# Designing a nanobody against a Caudoviricetes homing endonuclease

The target is a homing endonuclease from unclassified Caudoviricetes, or possibly one domain of it: MQSHSDIKQFIYGGKAIFTLRSRKTSTRYTFKVKKKSDECFFVSYLVGPGHYEYIGTIMGRRGQRFFRTTSKSKVTMESTPVKAFKWSLDQFECGHLPADLEFFHEGRCAKCARPLTVPESIKTGFGPECAKSRYACN

The starting nanobody, numbered sequentially rather than by an antibody scheme: QVQLVETGGGLVQPGGSLKLSCAASGSGFRLYDTGWYRQAPGKQRELVATMIGRGAIISEDSVKGRFTISRDNAKNTVYLQMNSLKPEDTAVYYCNADYEYNTDVDYWGQGTQVTVSS

Predicted structure:
């Protein structure tokens, strides 16, 4: 995935699991974003093997989404997982992919979380069946 | 291996109340991300209310103040208290859940019918 638009499609796909990494420091955090409705997504952070903890909620309509959290300090990719997620999502929602920010999916479909086993699905982040319905028109 | 079973649906008059229950089975299973969804005939399944961990509770705007999601971790059961029921609440209600240490798969119940009619 090479664009902020592709990254957002993945993040909002339904059951997205992905890693954000700094090119500068190799600081990385793995997140899960689970769709509850078109205007509500629960976000969790990987704290140990197979163990995710809830860190906040994405609210709002398409094009106006935001991550609900409280931050009192400067936020960068090297910050805490909560701050790093908020900063990264704000960048993507503003139409920007920072040069030092890398995005990786964890080999599972963004919509259903089933393993991706074919080369084209690995590139897109969606299984063949789920790719048919990942987009509304735009 | 995990099964979710909804109970508590039925026929009720407008203004009435119902309490839905969703019992989860499975050794060592602990509810984490839980939710109630509903699907009326000819419509898409929609979120009613959801809760995760100990903190986040989100309800659809049309049911805020009328429906309350809760759970009893000791009984591994999630509830939906439905008050001031309206005909537009008529639907099949589904429970959805995952557990604290497995976030790859979520589980759905078979559904329970709620009918609000004079």
């Amino acid at each position: 995935m090479q664009s902020h638009s592709d990254i957002k499609q993945f993040i909002y796909g339904g059951k997205a699991i992905f890693t954000l990494r700094s090119r500068k420091t190799s600081t990385r955090y793995t997140f899960k974003v689970k769709k509850k409705s078109d205007e509500c997504f629960f976000v969790s952070y990987l704290v140990g093997p197979g163990h995710y903890e809830y860190i906040g909620t994405i609210m709002g309509r398409r094009g106006q989404r935001f991550f609900r959290t409280t931050s009192k300090s400067k936020v960068t990719m090297e910050s805490t997982p909560v701050k790093a997620f908020k900063w990264s999502l704000d960048q993507f929602e503003c139409g920007h992919l920072p040069a030092d920010l890398e995005f990786f999916h964890e080999g599972r479909c963004a919509k259903c979380a089933r393993p991706l086993t074919v080369p084209e699905s690995i590139k897109t982040g969606f299984g063949p069946e789920c790719a048919k319905s990942r987009y509304a028109c735009n | 291996q995990v099964q979710l079973v909804e109970t508590g649906g039925g026929l009720v008059q407008p203004g009435g109340s119902l309490k839905l229950s969703c019992a989860a089975s499975g050794s060592g299973f602990r509810l984490y991300d839980t939710g109630w969804y509903r699907q009326a005939p000819g419509k898409q399944r929609e979120l009613v209310a959801t809760m995760i961990g100990r903190g986040a509770i989100i309800s659809e705007d049309s049911v805020k103040g009328r429906f309350t999601i809760s759970r009893d971790n000791a009984k591994n059961t999630v509830y939906l208290q439905m008050n001031s029921l309206k005909p537009e609440d008529t639907a099949v209600y589904y429970c959805n859940a995952d557990y604290e240490y497995n976030t790859d798969v979520d589980y759905w119940g078979q559904g329970t019918q709620v009918t609000v009619s004079s």

All structures and outcomes here are computed predictions, untested by experiment.

## CDR3 and the target's lysines

The first mutant is D106N. In CDR3, the binder's Asp106 forms salt bridges with target Lys15 and Lys34. The mutant is predicted to bind far worse than the starting design, which remains the incumbent, the best design so far. No reliable pose emerges. Asparagine keeps the size but drops the charge, so the charge is probably what matters.

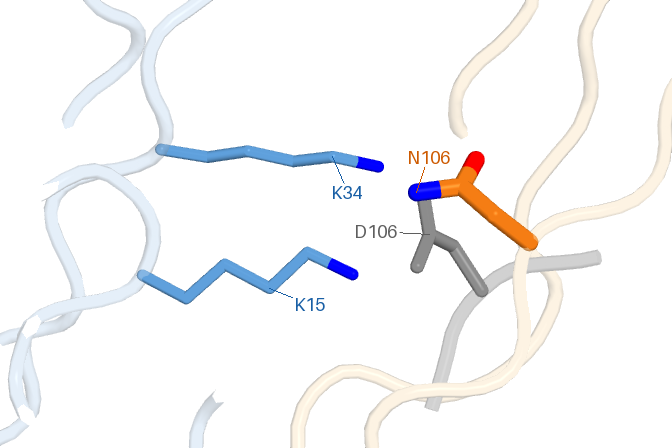
D106N beside target Lys15 and Lys34, with the old side chain gray, the new one orange and target residues blue. Dashes in these pictures mark polar contacts in a single prediction; the text follows the consensus of the predictions, so the two can differ.

D98H replaces another CDR3 aspartate, also paired with target Lys34. Predicted binding is again far worse, and the nanobody cannot be placed with confidence. Histidine, bulkier and mostly neutral, is presumably a poor partner for lysine.

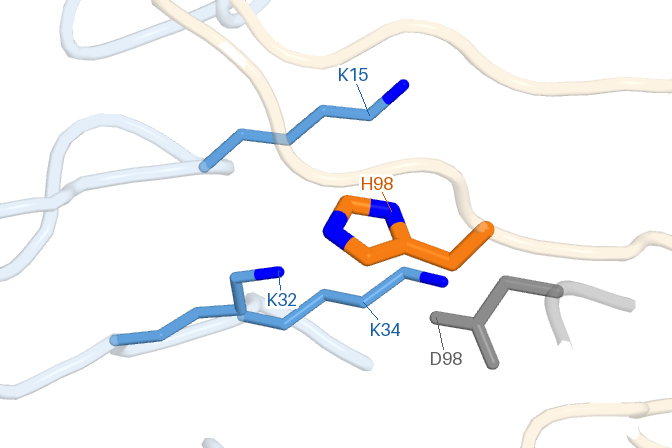
D98H laid onto the earlier pose, near target Lys15, Lys32 and Lys34.

## CDR2 and CDR3 together

Next come I58F, D98E, Y99F and D104A. Ile58 in CDR2 rests on target Cys40 and Phe42. Asp98 and Asp104 pair with target Lys34 and Arg108 respectively, while Tyr99 has no consistent partner. This mutant is predicted to bind better and becomes the incumbent, carrying all four changes forward.

Phe58 lies against target Cys40 and Met59, and Glu98 reaches both target Lys32 and Lys34. Phe99 stays unengaged, and Ala104 gives up the salt bridge. Binder Tyr32 gains a hydrogen bond to target Ser44, while binder Tyr37 loses one to the target's Lys36 backbone. Glutamate's longer reach may help, but no single change can take the credit.

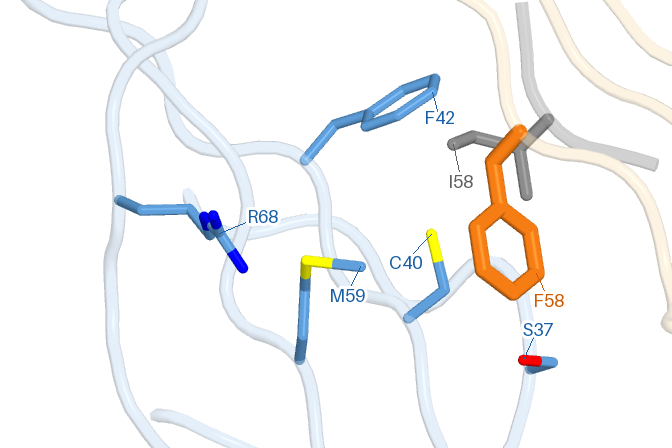
I58F with target Cys40, Phe42 and Met59.

T50A, F58Y, N96E and D106W follow. Thr50 hydrogen-bonds to target Lys36 and touches Phe42, Phe58 contacts target Cys40 and Met59, Asn96 grazes target Lys34 and Lys36, and Asp106 bridges target Lys15 and Lys34. The combination is predicted to bind far worse and is dropped. There is no trustworthy pose to inspect, though D106N suggests that losing that charge could be enough.

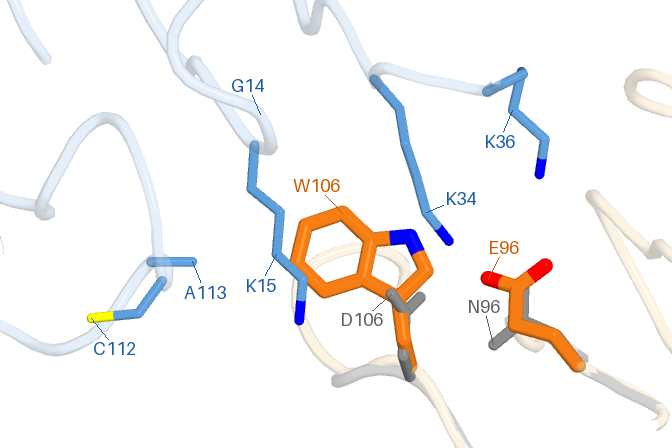
D106W and N96E laid onto the earlier pose, near target Lys15, Lys34 and Lys36.

## The CDR3 tip and CDR1

Y101G removes a CDR3 ring that lies on target Gly50 and His51. Predicted binding is essentially unchanged, so the incumbent keeps its tyrosine. Glycine only brushes Gly50, and binder Asp33 and Asp106 lose their packing against target Phe42 and Lys15 respectively. The ring appears dispensable.

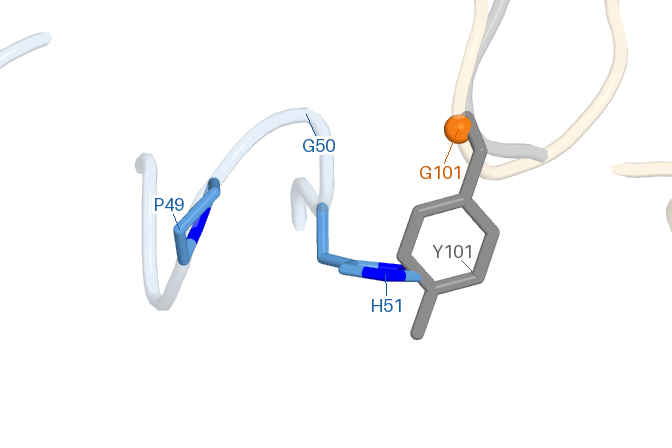
Y101G beside target Pro49, Gly50 and His51.

T103G removes a CDR3 side chain that leans on target Lys32 and hydrogen-bonds to it. The result is far worse predicted binding, with no dependable pose. In this background the loop may need that contact, or may tolerate glycine's flexibility poorly.

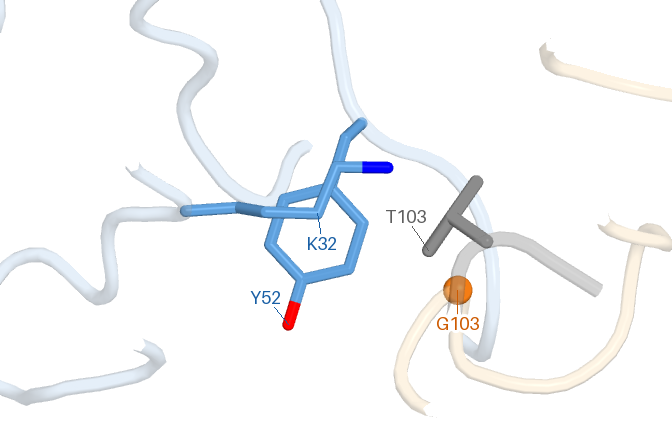
T103G beside target Lys32 and Tyr52.

The next mutant pairs Y32N with T103G. Tyr32 in CDR1 hydrogen-bonds to target Ser44 and the Tyr54 backbone, while Thr103 holds target Lys32. Together the changes are predicted to bind better, and both enter the incumbent.

The pose shifts. Asn32 settles against target Tyr52 and hydrogen-bonds to its backbone, while Gly103 makes only glancing contact. Binder Asp33 trades target Lys36 and Phe42 for a salt bridge with Lys32. The backbones of binder Arg54 and Ile57 gain hydrogen bonds to target Glu53 and Lys72 respectively. Y32N thus rescues T103G, probably by allowing a seating that no longer needs threonine. What Y32N would do alone is unknown.

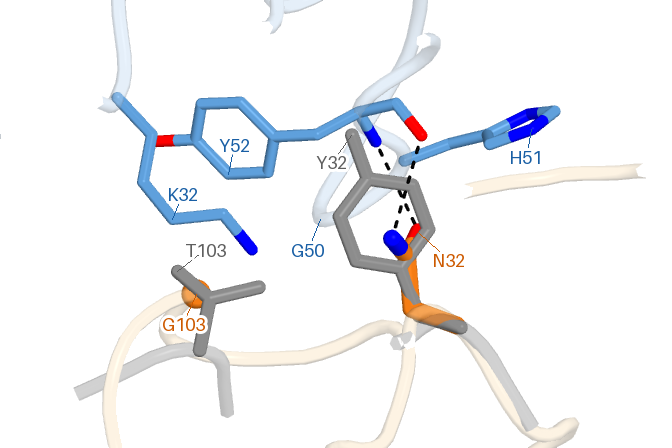
Y32N and T103G near target Lys32 and Tyr52, with the old binder laid onto the new pose.

## Around target Lys32 and Tyr52

E98L replaces the CDR3 glutamate that now pairs with target Lys15, Lys32 and Lys34. The mutant is predicted to bind far worse, and its placement is uncertain. Leucine cannot form salt bridges. Taken with histidine's poor showing and the tolerance of both acids, this points to a need for negative charge.

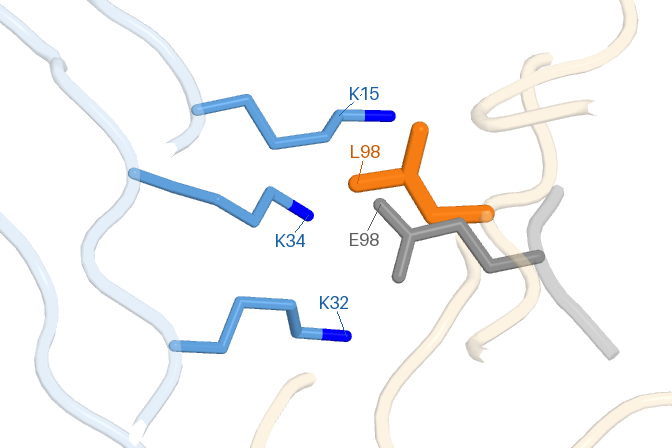
E98L laid onto the earlier pose, among target Lys15, Lys32 and Lys34.

G53D and G103A add side chains to two binder glycines. Gly53 in CDR2 skims target Tyr52 and Glu53, and Gly103 skims target Ile17, Lys32 and Tyr52. Predicted binding is far worse, so both glycines stay.

Asp53 does form a salt bridge with target Lys32 and hydrogen bonds to Ser44 and the Tyr54 backbone, and Ala103 meets target Tyr52. However, binder Asn32 loses its hold on Tyr52, and binder Arg54 its bond to Glu53. The new contacts may displace more valuable ones, and Asp53 also sits against the like charge of Glu53.

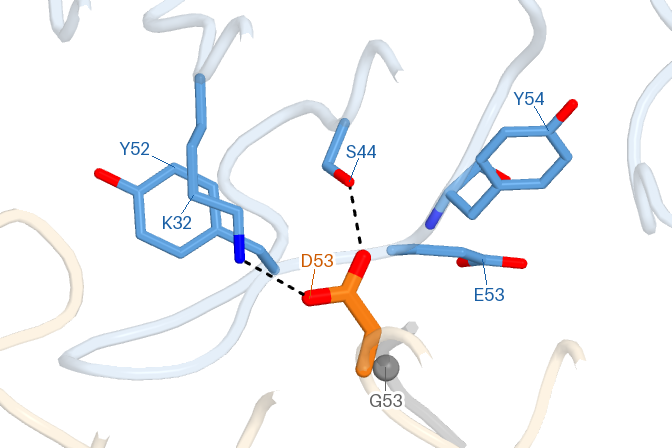
G53D with target Lys32, Ser44, Tyr52, Glu53 and Tyr54.

N32Y, E100L, N102K and G103A come together. Asn32 bonds to the target's Tyr52 backbone, Glu100 rests on target Gly50 and His51, Asn102 just reaches target Arg108, and Gly103 lightly touches Tyr52 and its neighbours. This mutant is predicted to bind far worse and yields no convincing pose. Restoring Tyr32 without Thr103 may recreate the problem of T103G alone, but the four effects cannot be separated.

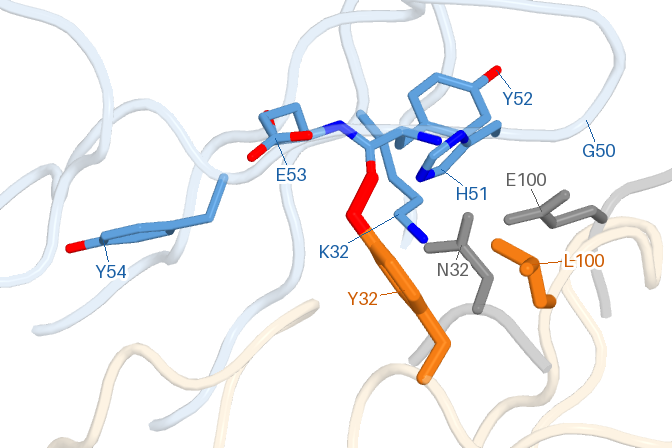
E100L and N32Y near target Gly50, His51 and Tyr52.

Another mutant combines D33E, G53Y, Y101F and G103L. Asp33 in CDR1 bridges target Lys32 and Lys34, both glycines graze target Tyr52, and Tyr101 now scarcely meets target Gly50. The prediction is for far worse binding, leaving the incumbent in place.

The nanobody shifts, with Glu33 pairing with target Lys34 and Lys36. Phe101 contacts target Pro49 and Gly50, Leu103 contacts target Tyr52, and Tyr53 finds no stable partner. Binder Asn32 and Ile52 lose target Tyr52 and Phe42 respectively. Added bulk plausibly pushes the binder out of its seat.

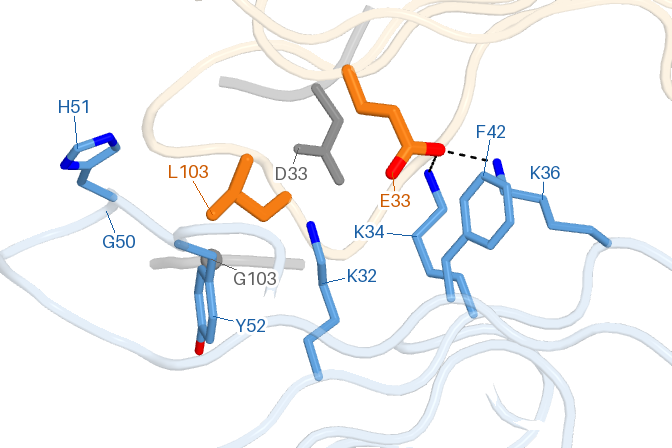
D33E and G103L with target Lys32, Lys34, Lys36 and Tyr52.

## The target's aromatic patch and Gly50 loop

A56F enlarges a CDR2 alanine that sits on target Tyr54. It is predicted to bind worse and is not kept. The ring reaches both target Phe42 and Tyr54, but binder Phe58 leaves target Tyr54 and Lys72 for Lys36, and binder Ile57 loses its backbone bond to Lys72. The two phenylalanines seem to compete for one patch.

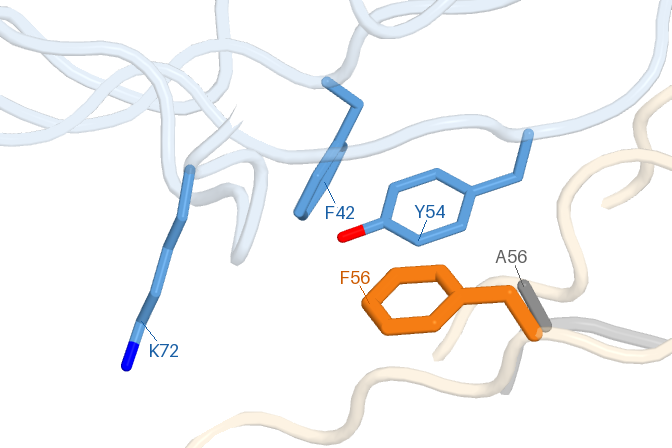
A56F with target Phe42, Tyr54 and Lys72.

Y101G is tried on the current incumbent, where Tyr101 only grazes target Gly50. Here it is predicted to bind better and is carried forward. Gly101 makes a backbone-to-backbone hydrogen bond with Gly50, while binder Thr50 and Ala104 gain packing against target Phe42 and Lys15 respectively. Glycine probably lets the main chain approach closely in this pose, a benefit it did not bring in the earlier one.

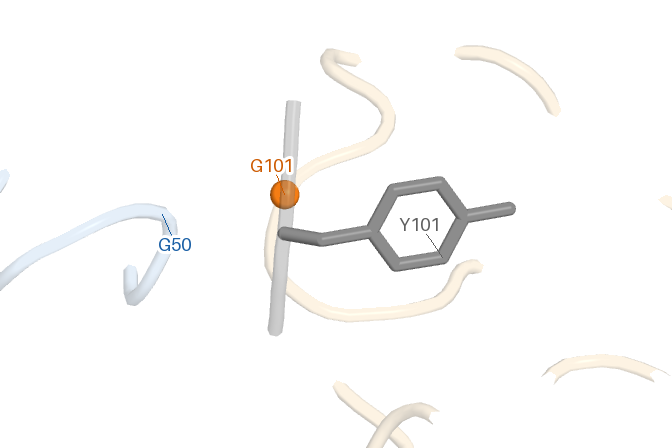
Y101G beside target Gly50.

A56G and F58I trim CDR2, where Ala56 touches target Tyr54 and Phe58 spans target Phe42, Tyr54 and Lys72. The pair is predicted to bind far worse. Gly56 hardly reaches Tyr54, and Ile58 keeps both aromatic contacts but not Lys72. The hydrogen bonds from binder Asn32, Arg54 and Ile57 also disappear, suggesting that this packing supports the wider interface.

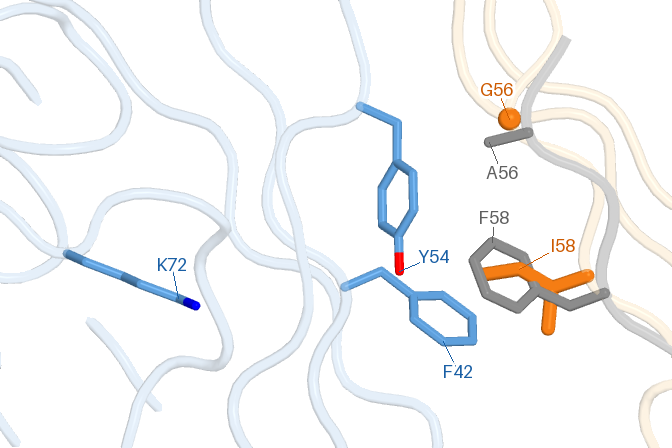
F58I and A56G with target Phe42, Tyr54 and Lys72.

F58I is also combined with N102D. Phe58 covers the same three target residues, and Asn102 in CDR3 brushes target Arg108. Predicted binding is far worse, with no reliable pose to explain it. F58I is the common suspect in these two mutants, though it is never tested alone and isoleucine served in the starting pose.

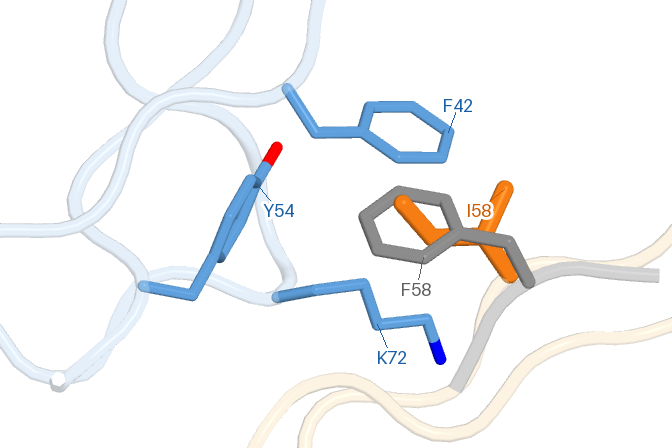
F58I beside target Phe42, Tyr54 and Lys72.

## The whole interface

The best design carries Y32N, I58F, D98E, Y99F, Y101G, T103G and D104A, and is predicted to bind far better than the start, with a confidently modelled interface: QVQLVETGGGLVQPGGSLKLSCAASGSGFRLNDTGWYRQAPGKQRELVATMIGRGAIFSEDSVKGRFTISRDNAKNTVYLQMNSLKPEDTAVYYCNAEFEGNGAVDYWGQGTQVTVSS

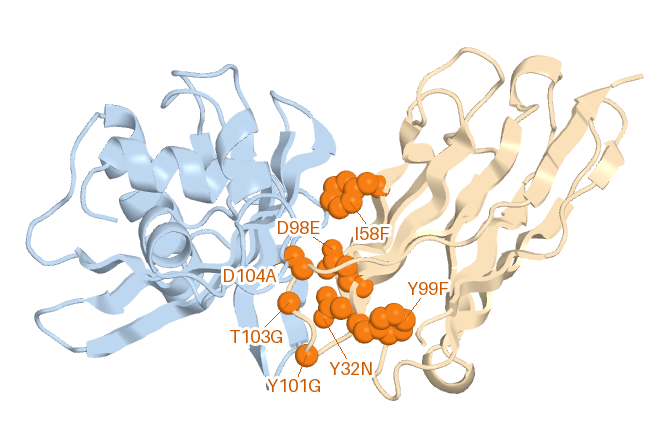
The final complex, with the target pale blue, the binder pale orange and side chains that differ from the start as orange spheres.

The predictions favor acidic side chains at binder positions 33, 98 and 106, facing target Lys15, Lys32 and Lys34. The evidence is clearest at 98 and 106, where single changes that remove the charge are very costly. Against target Phe42 and Tyr54, they favor a fitted hydrophobic surface of Ile52, a small Ala56 and probably an aromatic Phe58. Along target Gly50 to Tyr52, they favor a close approach, with binder Asn32 and Gly101 bonding to the target's backbone and glycines at 53 and 103.

The changes to avoid are neutralizing the lysine-facing acids, enlarging position 56, pairing Gly103 with Tyr32 and, less certainly, adding bulk at 53 or 103 in the final pose. Extra contacts do not improve predicted binding here when they cost the backbone hydrogen bonds that appear to seat the nanobody.